# Nanobody variants against a putative pre-16S rRNA nuclease

The target is a putative pre-16S rRNA nuclease from a Candidatus Uhrbacteria bacterium.

Target sequence: MTLLGLDYGTKKIGLALAEGKLAVPLRVVRYETRRELREIIRTACDEHDARTIVVGIPRPLRGGASAQTKAAEEFVAWLRREISLPVVTEDERLTTAFAKRLMRDWKGKADDDAVAAALILQTYIERHAGRESRG

Starting nanobody binder, numbered sequentially: QVQLVESGGGLVQAGGSLRLSCAASGYTSGILAVGWFRQAPGKEREGVAAMFLEVGFTLYADSVKGRFTISRDKGKNTVYLQMDSLKPEDTATYYCAAFVEVGDYEGEIHWGQGTQVTVSS

Co-folded model of the target and the binder:
């Protein structure tokens, strides 16, 4: 069963994949329109036979939702209308922010959003495996 | 407060190996991730390897993939960097860094003092 992880941004989206227990970064794709974004996600799902999409939601720990939270929630609502696959959410943790901070200091590629997507996806996998330790 | 102490650096010939240790003390339950960074003379500091402790996710710079391995000894609050097939280009001061949760939605990076690795040709 293949999962597709998404780190949503207004101009680019980070993609990651998991088949089994390990998430790996896939790529970052720039887009201009929601139509382009739908096609990027649909193509990735088709190419990799994804069965579920996991979207990270940046949330303040206490005291409501940020503008980034609301943008991500709107994206999820839109995606659920556009794609027939299950779309689930995973609250982003400080580790996603740390991953992006680390990637700014790496030599080489600008893959920070793909790494963030992989971390979102790995967190989802561990949270569901950890409850029952069955997998 | 978290405190980090690196050890294991030294002088080694090209092709050789070293193992760096980063021992954490103090408020270690708040550590979310540990990373190794390095800085060569005249260059900016760069990331080498990181481990996200809760989920076990690891990350490596392209220049060290397949040669370096980050690992953890959970019983000793210690993170290691095994460095194999060392090259002169790996010569740098290596720093351990911990990303620590300090409040609701807040985190700090805590740095060790660094350990020198010198790879001779």
């Amino acid at each position: 069963m293949t999962l597709l992880g998404l780190d949503y941004g207004t101009k680019k989206i980070g993609l990651a994949l998991a088949e089994g227990k390990l998430a790996v970064p896939l790529r970052v794709v720039r887009y201009e329109t929601r139509r382009e974004l739908r096609e990027i996600i649909r193509t990735a799902c088709d190419e990799h036979d994804a069965r579920t999409i996991v979207v990270g939601i940046p949330r303040p720990l206490r005291g409501g939702a940020s503008a980034q939270t609301k943008a991500a929630e709107e994206f999820v609502a839109w995606l659920r209308r556009e794609i027939s696959l299950p779309v689930v959410t995973e609250d982003e943790r400080l580790t996603t922010a740390f991953a992006k901070r680390l990637m700014r200091d790496w030599k080489g590629k600008a893959d920070d959003d793909a790494v963030a997507a992989a971390l979102i996806l790995q967190t989802y996998i561990e949270r569901h495996a950890g409850r029952e330790s069955r997998g | 407060q978290v405190q980090l102490v690196e050890s294991g650096g030294g002088l080694v010939q090209a092709g050789g190996s070293l193992r760096l240790s980063c021992a954490a003390s103090g408020y270690t339950s708040g550590i979310l991730a540990v990373g190794w960074f390095r800085q060569a003379p005249g260059k900016e500091r760069e990331g080498v390897a990181a481990m996200f402790l809760e989920v076990g996710f690891t990350l490596y710079a392209d220049s060290v993939k397949g040669r370096f391995t980050i690992s953890r000894d959970k019983g000793k609050n210690t993170v290691y960097l095994q460095m194999d097939s060392l090259k002169p280009e790996d010569t740098a001061t290596y720093y351990c860094a911990a990303f620590v949760e300090v409040g609701d939605y807040e985190g700090e990076i805590h740095w060790g003092q660094g350990t020198q690795v010198t790879v001779s040709s």

Every structure and effect on binding here is a computed prediction, not a measurement.

## Phenylalanine 52 to tryptophan, valine 55 to asparagine

What are these replacements in the binder's CDR2 loop likely to do to binding?

Prediction: Likely nothing, so the starting design remains the parent, the best so far. Trp52 keeps target Phe98, Ala99 and Leu119 but loses Thr95 and Leu102. Asn55 trades packing on target Glu126 for a hydrogen bond to Thr123. Gains and losses may cancel.

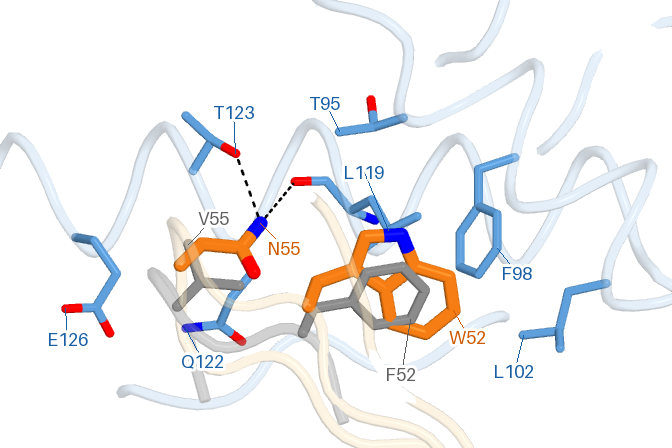
Replacements at 52 and 55 near target Phe98, Leu119 and Thr123, with old side chains gray, new ones orange and target residues blue. Here and below, any dashes link polar atoms that lie close in one sampled model; the text goes by what most predictions agree on, which may be fewer bonds.

## Valine 55 to tyrosine

Is this replacement likely to make the binder stickier toward the target?

Prediction: No, likely less sticky. Val55 rests against target Gln122 and Glu126, whereas the variant cannot be placed reliably. A large ring may not fit beside this helix.

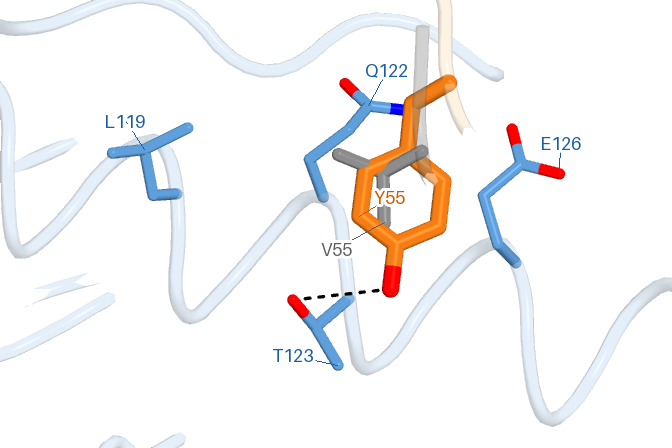
Valine 55 to tyrosine, near target Gln122 and Glu126.

## Phenylalanine 57 to tyrosine

Does this CDR2 replacement push affinity up or down?

Prediction: Neither, it seems, and the parent stays. Both rings lie on target Ala118 and Leu119, and the hydroxyl finds no partner. Elsewhere, the backbone of binder Gly107 gains a hydrogen bond to target Arg101, which binder Ile109 stops touching.

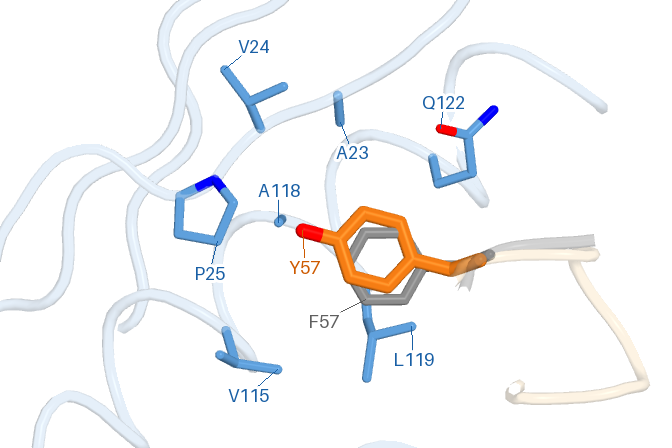
Phenylalanine 57 to tyrosine, near target Ala118 and Leu119.

## Leucine 32 to serine, phenylalanine 52 to leucine, glutamate 101 to valine, isoleucine 109 to leucine

Would this variant hurt the binder's grip?

Prediction: Yes, it would weaken binding, and its position becomes uncertain. In the parent, Leu32 covers target Leu94 and Thr95, while Phe52 reaches Phe98, Leu102 and Leu119. Shrinking both may remove useful hydrophobic packing, though no replacement is isolated.

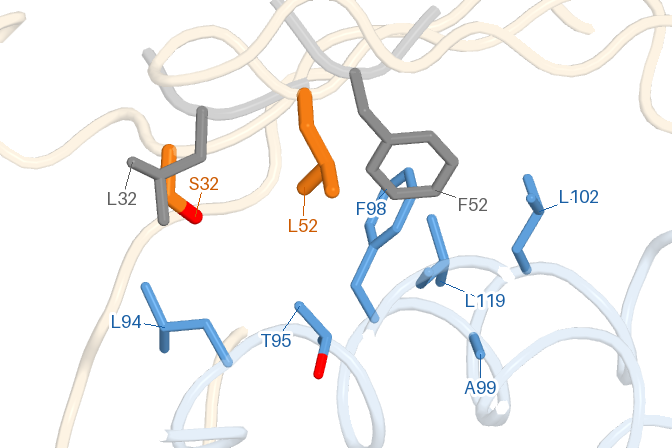
Replacements at 32 and 52, near target Leu94, Phe98 and Leu119.

## Valine 55 to leucine, glutamate 106 to tryptophan

Should this variant bind worse than the parent?

Prediction: Yes, worse, with no dependable binding geometry. Leucine may crowd target Gln122 and Glu126, or tryptophan may be awkward in CDR3, where binder Glu106 only grazes target Leu94.

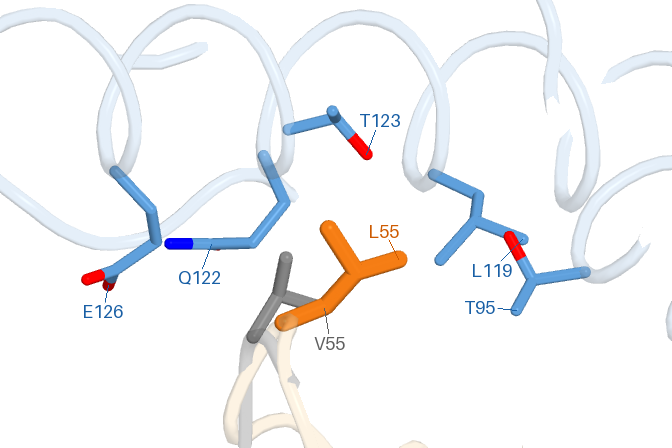
Valine 55 to leucine, overlaid on the parent's pose near target Gln122 and Glu126.

## Leucine 32 to lysine, tyrosine 105 to methionine

What is this pair likely to do to binding?

Prediction: Likely enhance it, and the variant becomes the parent. In CDR1, Lys32 makes no lasting contact. In CDR3, Met105 gives up tyrosine's hydrogen bond to the target Arg59 backbone and packs against Pro60 and Leu94. Binder Asp104 gains a hydrogen bond to the target Leu61 backbone. Flexible methionine may help the loop settle, but the replacements' effects cannot be separated.

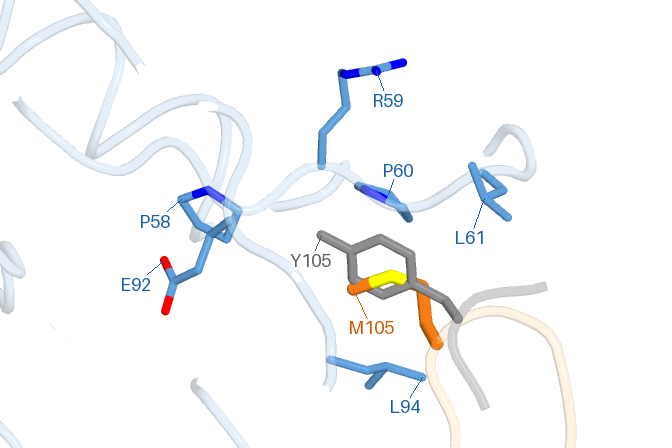
Tyrosine 105 to methionine, near target Arg59, Pro60 and Leu94.

## Phenylalanine 52 to serine, leucine 59 to phenylalanine, glycine 103 to aspartate, isoleucine 109 to threonine

Is this variant likely to be stickier?

Prediction: No, likely less sticky. Phe59 keeps leucine's target partners, Met103, Trp106 and Val115, but Ser52 only brushes Leu119, Thr109 hardly reaches Arg101, and Asp103 finds no stable partner. Binder Asp104 also releases target Leu61. These losses may outweigh a new salt bridge from binder Glu44 to target Lys107.

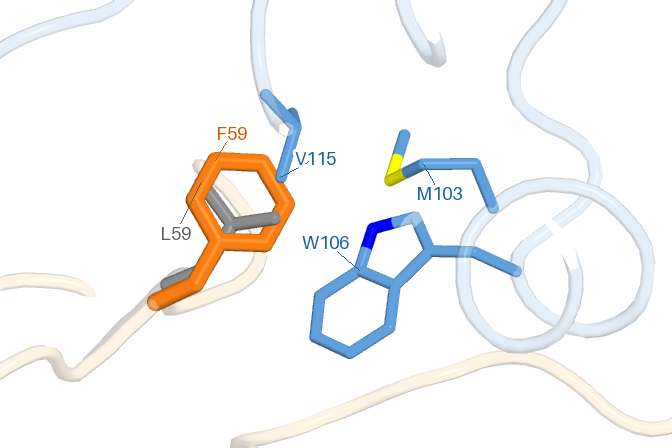
Leucine 59 to phenylalanine, near target Met103, Trp106 and Val115.

## Valine 55 to lysine, phenylalanine 99 to isoleucine

Does this pair push affinity up or down?

Prediction: Down. Lys55 forms a salt bridge with target Glu126 but abandons Gln122 and Thr123. In CDR3, Ile99 extends its packing from target Phe98 to Arg101 and Leu102. An exposed charge pair may poorly repay valine's lost packing, though either replacement could be responsible.

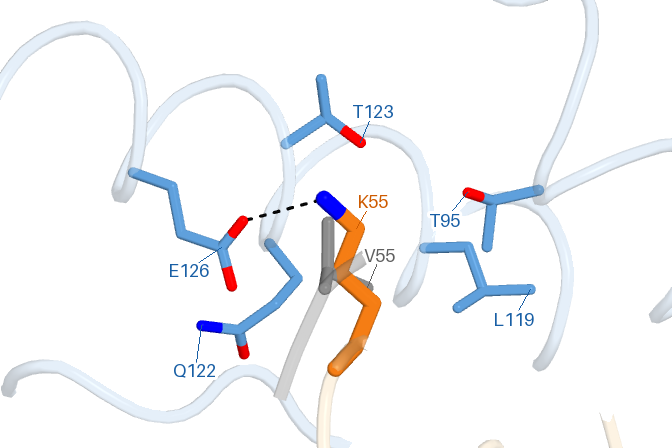
Valine 55 to lysine, near target Gln122, Thr123 and Glu126.

## Phenylalanine 99 to tyrosine

Would this replacement hurt the binder's grip?

Prediction: Yes, it would weaken binding. The ring still meets target Phe98, but binder Glu101 loses target Leu94 and binder Asp104 loses target Leu61. The added hydroxyl may displace CDR3.

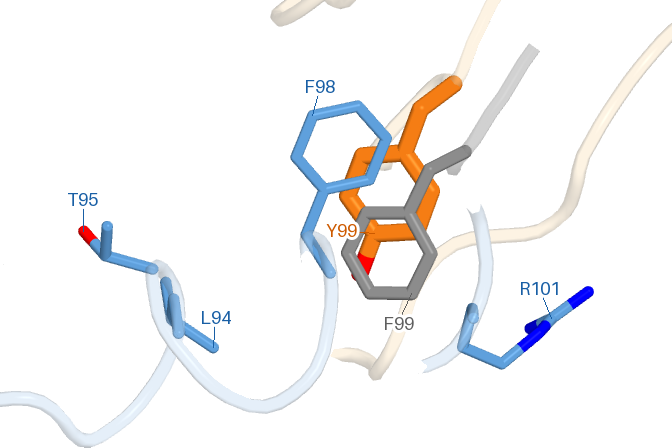
Phenylalanine 99 to tyrosine, near target Leu94 and Phe98.

## Isoleucine 109 to tyrosine

Should this CDR3 variant bind worse than the parent?

Prediction: Yes, worse. Tyr109 leaves target Arg101 and hydrogen bonds to Asp105 and the Leu102 backbone. Meanwhile, binder Phe37, Val55 and Asp104 all lose interactions, suggesting that accommodating the ring shifts the wider interface.

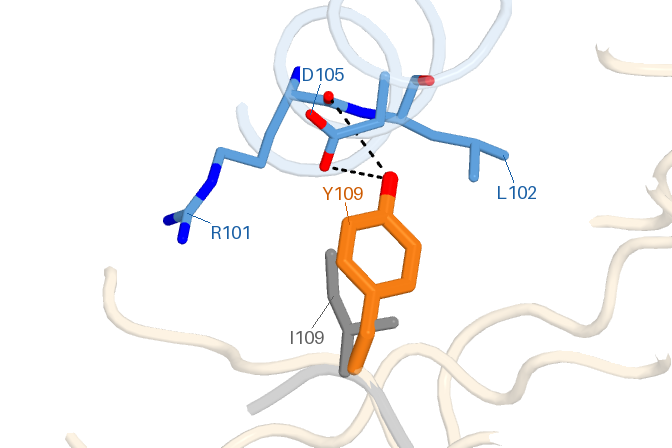
Isoleucine 109 to tyrosine near target Arg101, Leu102 and Asp105, with the parent overlaid on the new pose.

## Leucine 59 to aspartate, phenylalanine 99 to tyrosine, glutamate 101 to aspartate, aspartate 104 to glutamate

What are these replacements likely to do to binding?

Prediction: Likely diminish it greatly, leaving no trustworthy pose. Tyr99 is already unfavorable alone. In addition, Asp59 would bring charge to hydrophobic target Met103, Trp106 and Val115, and the longer Glu104 may miss the backbone of target Leu61 and Arg62.

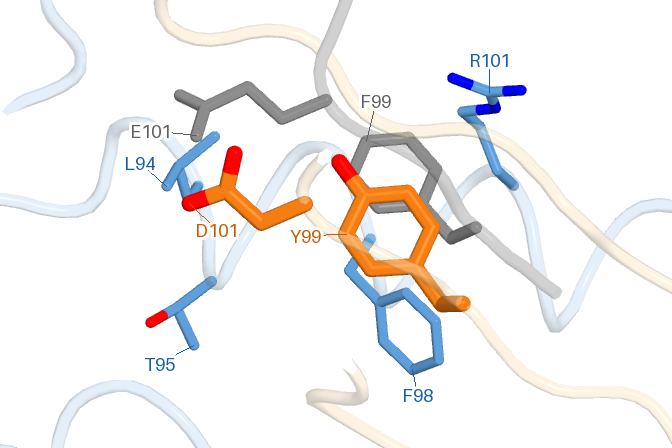
Replacements at 99 and 101, near target Leu94 and Phe98.

## Phenylalanine 99 to leucine, methionine 105 to tyrosine

Is this pair likely to make the binder stickier?

Prediction: No, likely unchanged, so the parent stays. Leu99 keeps target Phe98 and adds Arg101. Tyr105 regains its hydrogen bond to the target Arg59 backbone, but both it and binder Glu101 are now away from target Leu94. These shifts may offset each other.

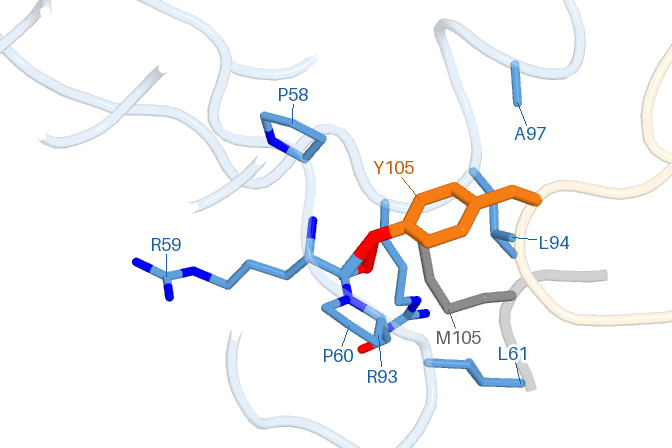
Methionine 105 to tyrosine, near target Arg59, Pro60 and Arg93.

## Phenylalanine 52 to leucine, leucine 59 to valine, glutamate 101 to glutamine, aspartate 104 to tyrosine

Does this combination push affinity up or down?

Prediction: Sharply down, and the binder's placement is unresolved. Smaller side chains at 52 and 59 could leave gaps over target Leu119 and Trp106, while Tyr104 removes the carboxylate suited to the target Leu61 and Arg62 backbone. Their individual shares are unknown.

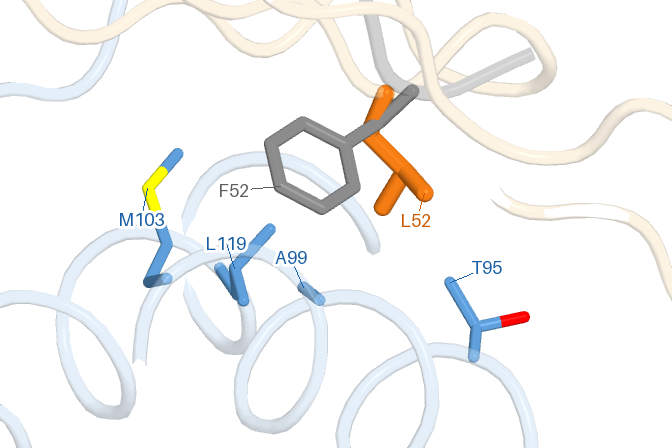
Phenylalanine 52 to leucine, near target Ala99 and Leu119.

## Phenylalanine 99 to valine

Would this replacement hurt the binder's grip?

Prediction: No, it would improve it, and this variant is the new parent. Phenylalanine packs only on target Phe98, whereas valine also reaches Arg101 and Leu102. Binder Trp111 gains target Asp105, and binder Gly47 switches its backbone hydrogen bond from target Asp105 to Trp106. A compact side chain may let the helix sit closer. Isoleucine makes similar contacts, so its earlier setback may reflect the accompanying Lys55.

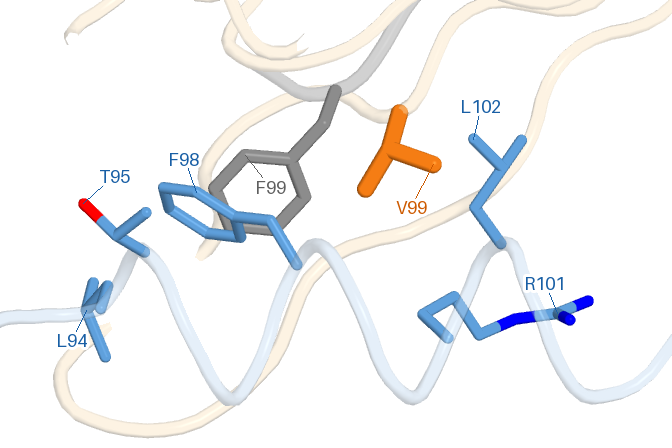
Phenylalanine 99 to valine, near target Phe98, Arg101 and Leu102.

## Phenylalanine 52 to tryptophan

Should this variant bind worse than the parent?

Prediction: No, about the same, and the parent is retained. Trp52 keeps target Ala99, Leu102 and Leu119 and adds Val115, while binder Asp62 gains a salt bridge to target Lys109. Why these additions bring no benefit is unclear.

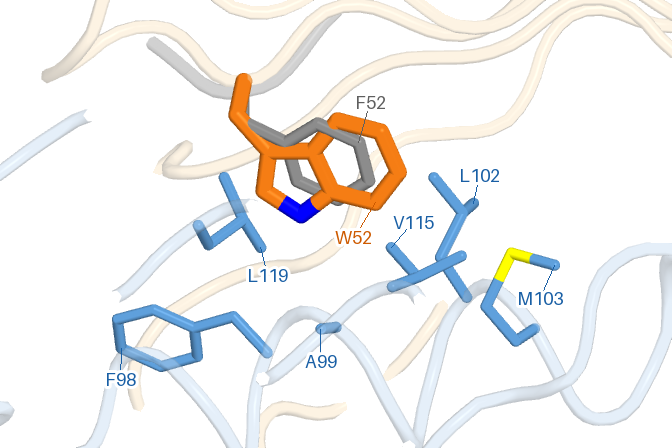
Phenylalanine 52 to tryptophan, near target Leu102, Val115 and Leu119.

## Lysine 32 to tyrosine, phenylalanine 52 to tryptophan, phenylalanine 57 to tryptophan, glycine 107 to valine

What is this combination likely to do to binding?

Prediction: Likely enhance it, and all these replacements pass into the new parent. Trp57 keeps target Pro25, Ala118 and Leu119, adds Val115 and Gln122, and hydrogen bonds to the Ala23 backbone, which phenylalanine's ring cannot do. Val107 packs against target Ala97, Phe98 and Arg101, where glycine makes little contact. Tyr32 touches target Phe98, as lysine does in the preceding parent, and Trp52 again adds Val115.

Salt bridges also appear from binder Glu54 to target Arg127 and from binder Glu101 to target Arg93. Fuller packing at 57 and 107 is a plausible explanation, but neither is tested alone.

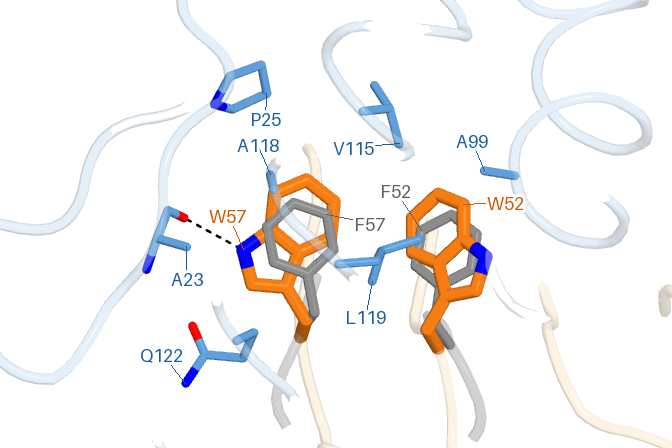
Tryptophan replacements at 52 and 57, near target Ala23, Val115 and Leu119.

## Tyrosine 32 to tryptophan, valine 55 to lysine, tryptophan 57 to asparagine, isoleucine 109 to phenylalanine

Is this variant likely to be stickier?

Prediction: No, likely far less sticky, without a credible pose. Asn57 is too small and polar to reproduce tryptophan's coverage of target Pro25, Val115 and Leu119. Lys55 and a ring at 109 also echo earlier setbacks, so the cause may be shared.

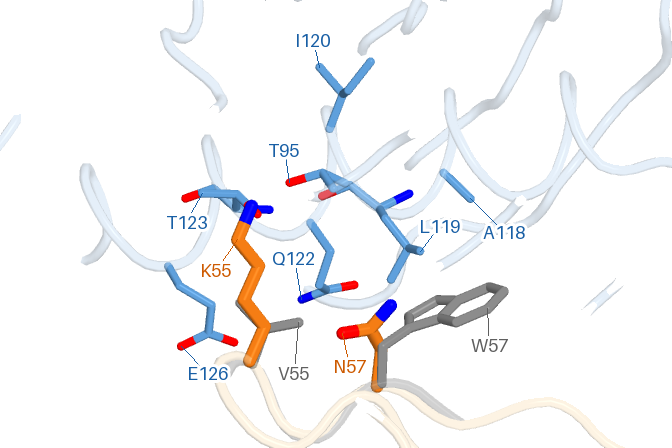
Replacements at 55 and 57, overlaid on the parent's pose near target Leu119, Gln122 and Glu126.

## Tyrosine 32 to leucine, tryptophan 52 to leucine, tryptophan 57 to isoleucine, valine 107 to glycine

Does this combination push affinity up or down?

Prediction: Far down, with no reliable placement. Every side chain shrinks, presumably thinning the packing around target Phe98 and Leu119, and Ile57 cannot supply the hydrogen bond to the target Ala23 backbone. Hydrophobic character alone seems insufficient.

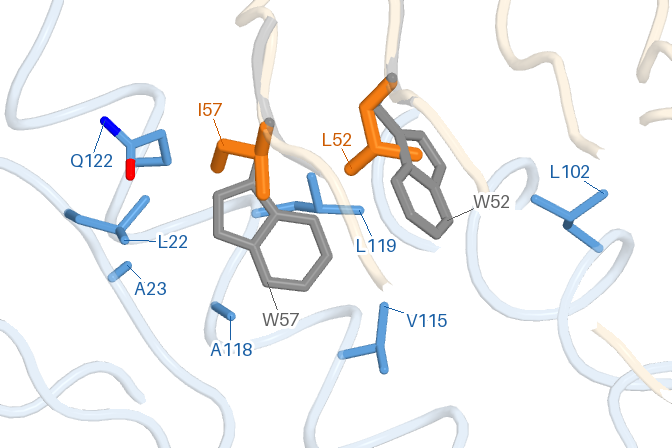
Replacements at 52 and 57, overlaid on the parent's pose near target Ala23, Val115 and Leu119.

## The overall best design

The best design carries Tyr32, Trp52, Trp57, Val99, Met105 and Val107. It is predicted to bind far better than the starting nanobody, with moderate confidence in the interface.

Final sequence: QVQLVESGGGLVQAGGSLRLSCAASGYTSGIYAVGWFRQAPGKEREGVAAMWLEVGWTLYADSVKGRFTISRDKGKNTVYLQMDSLKPEDTATYYCAAVVEVGDMEVEIHWGQGTQVTVSS

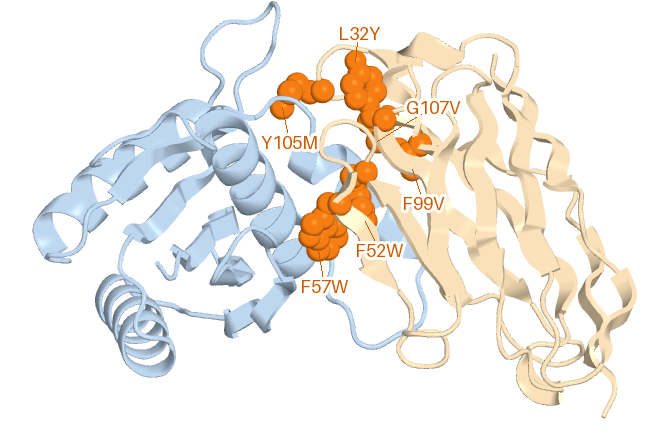
The final complex, with the target pale blue, the binder pale orange and side chains that differ from the start as orange spheres.

## What this target wants from a binder

The predictions favor broad hydrophobic coverage of the target helices around Leu102, Val115 and Leu119. That means an aromatic at binder position 52, either phenylalanine or tryptophan, a large ring such as Trp57 that also hydrogen bonds to target Ala23, and Leu59 against target Met103 and Trp106.

Compact side chains are favored alongside: binder Val55 by target Gln122 and Thr123, and binder Val99, Val107 and Ile109 around target Phe98 and Arg101. Val99 is the only improvement traced to a single replacement. At the edge, binder Asp104 holds the backbone of target Leu61 and Arg62, with binder Met105 against target Pro60.

The predictions disfavor tyrosine at binder positions 55, 99 and 109. Less certainly, since the evidence comes from combinations, they discourage losing the rings at 52 and 57, adding charge at 55 or 59, and replacing Asp104. A new hydrogen bond or salt bridge does not by itself ensure better predicted binding.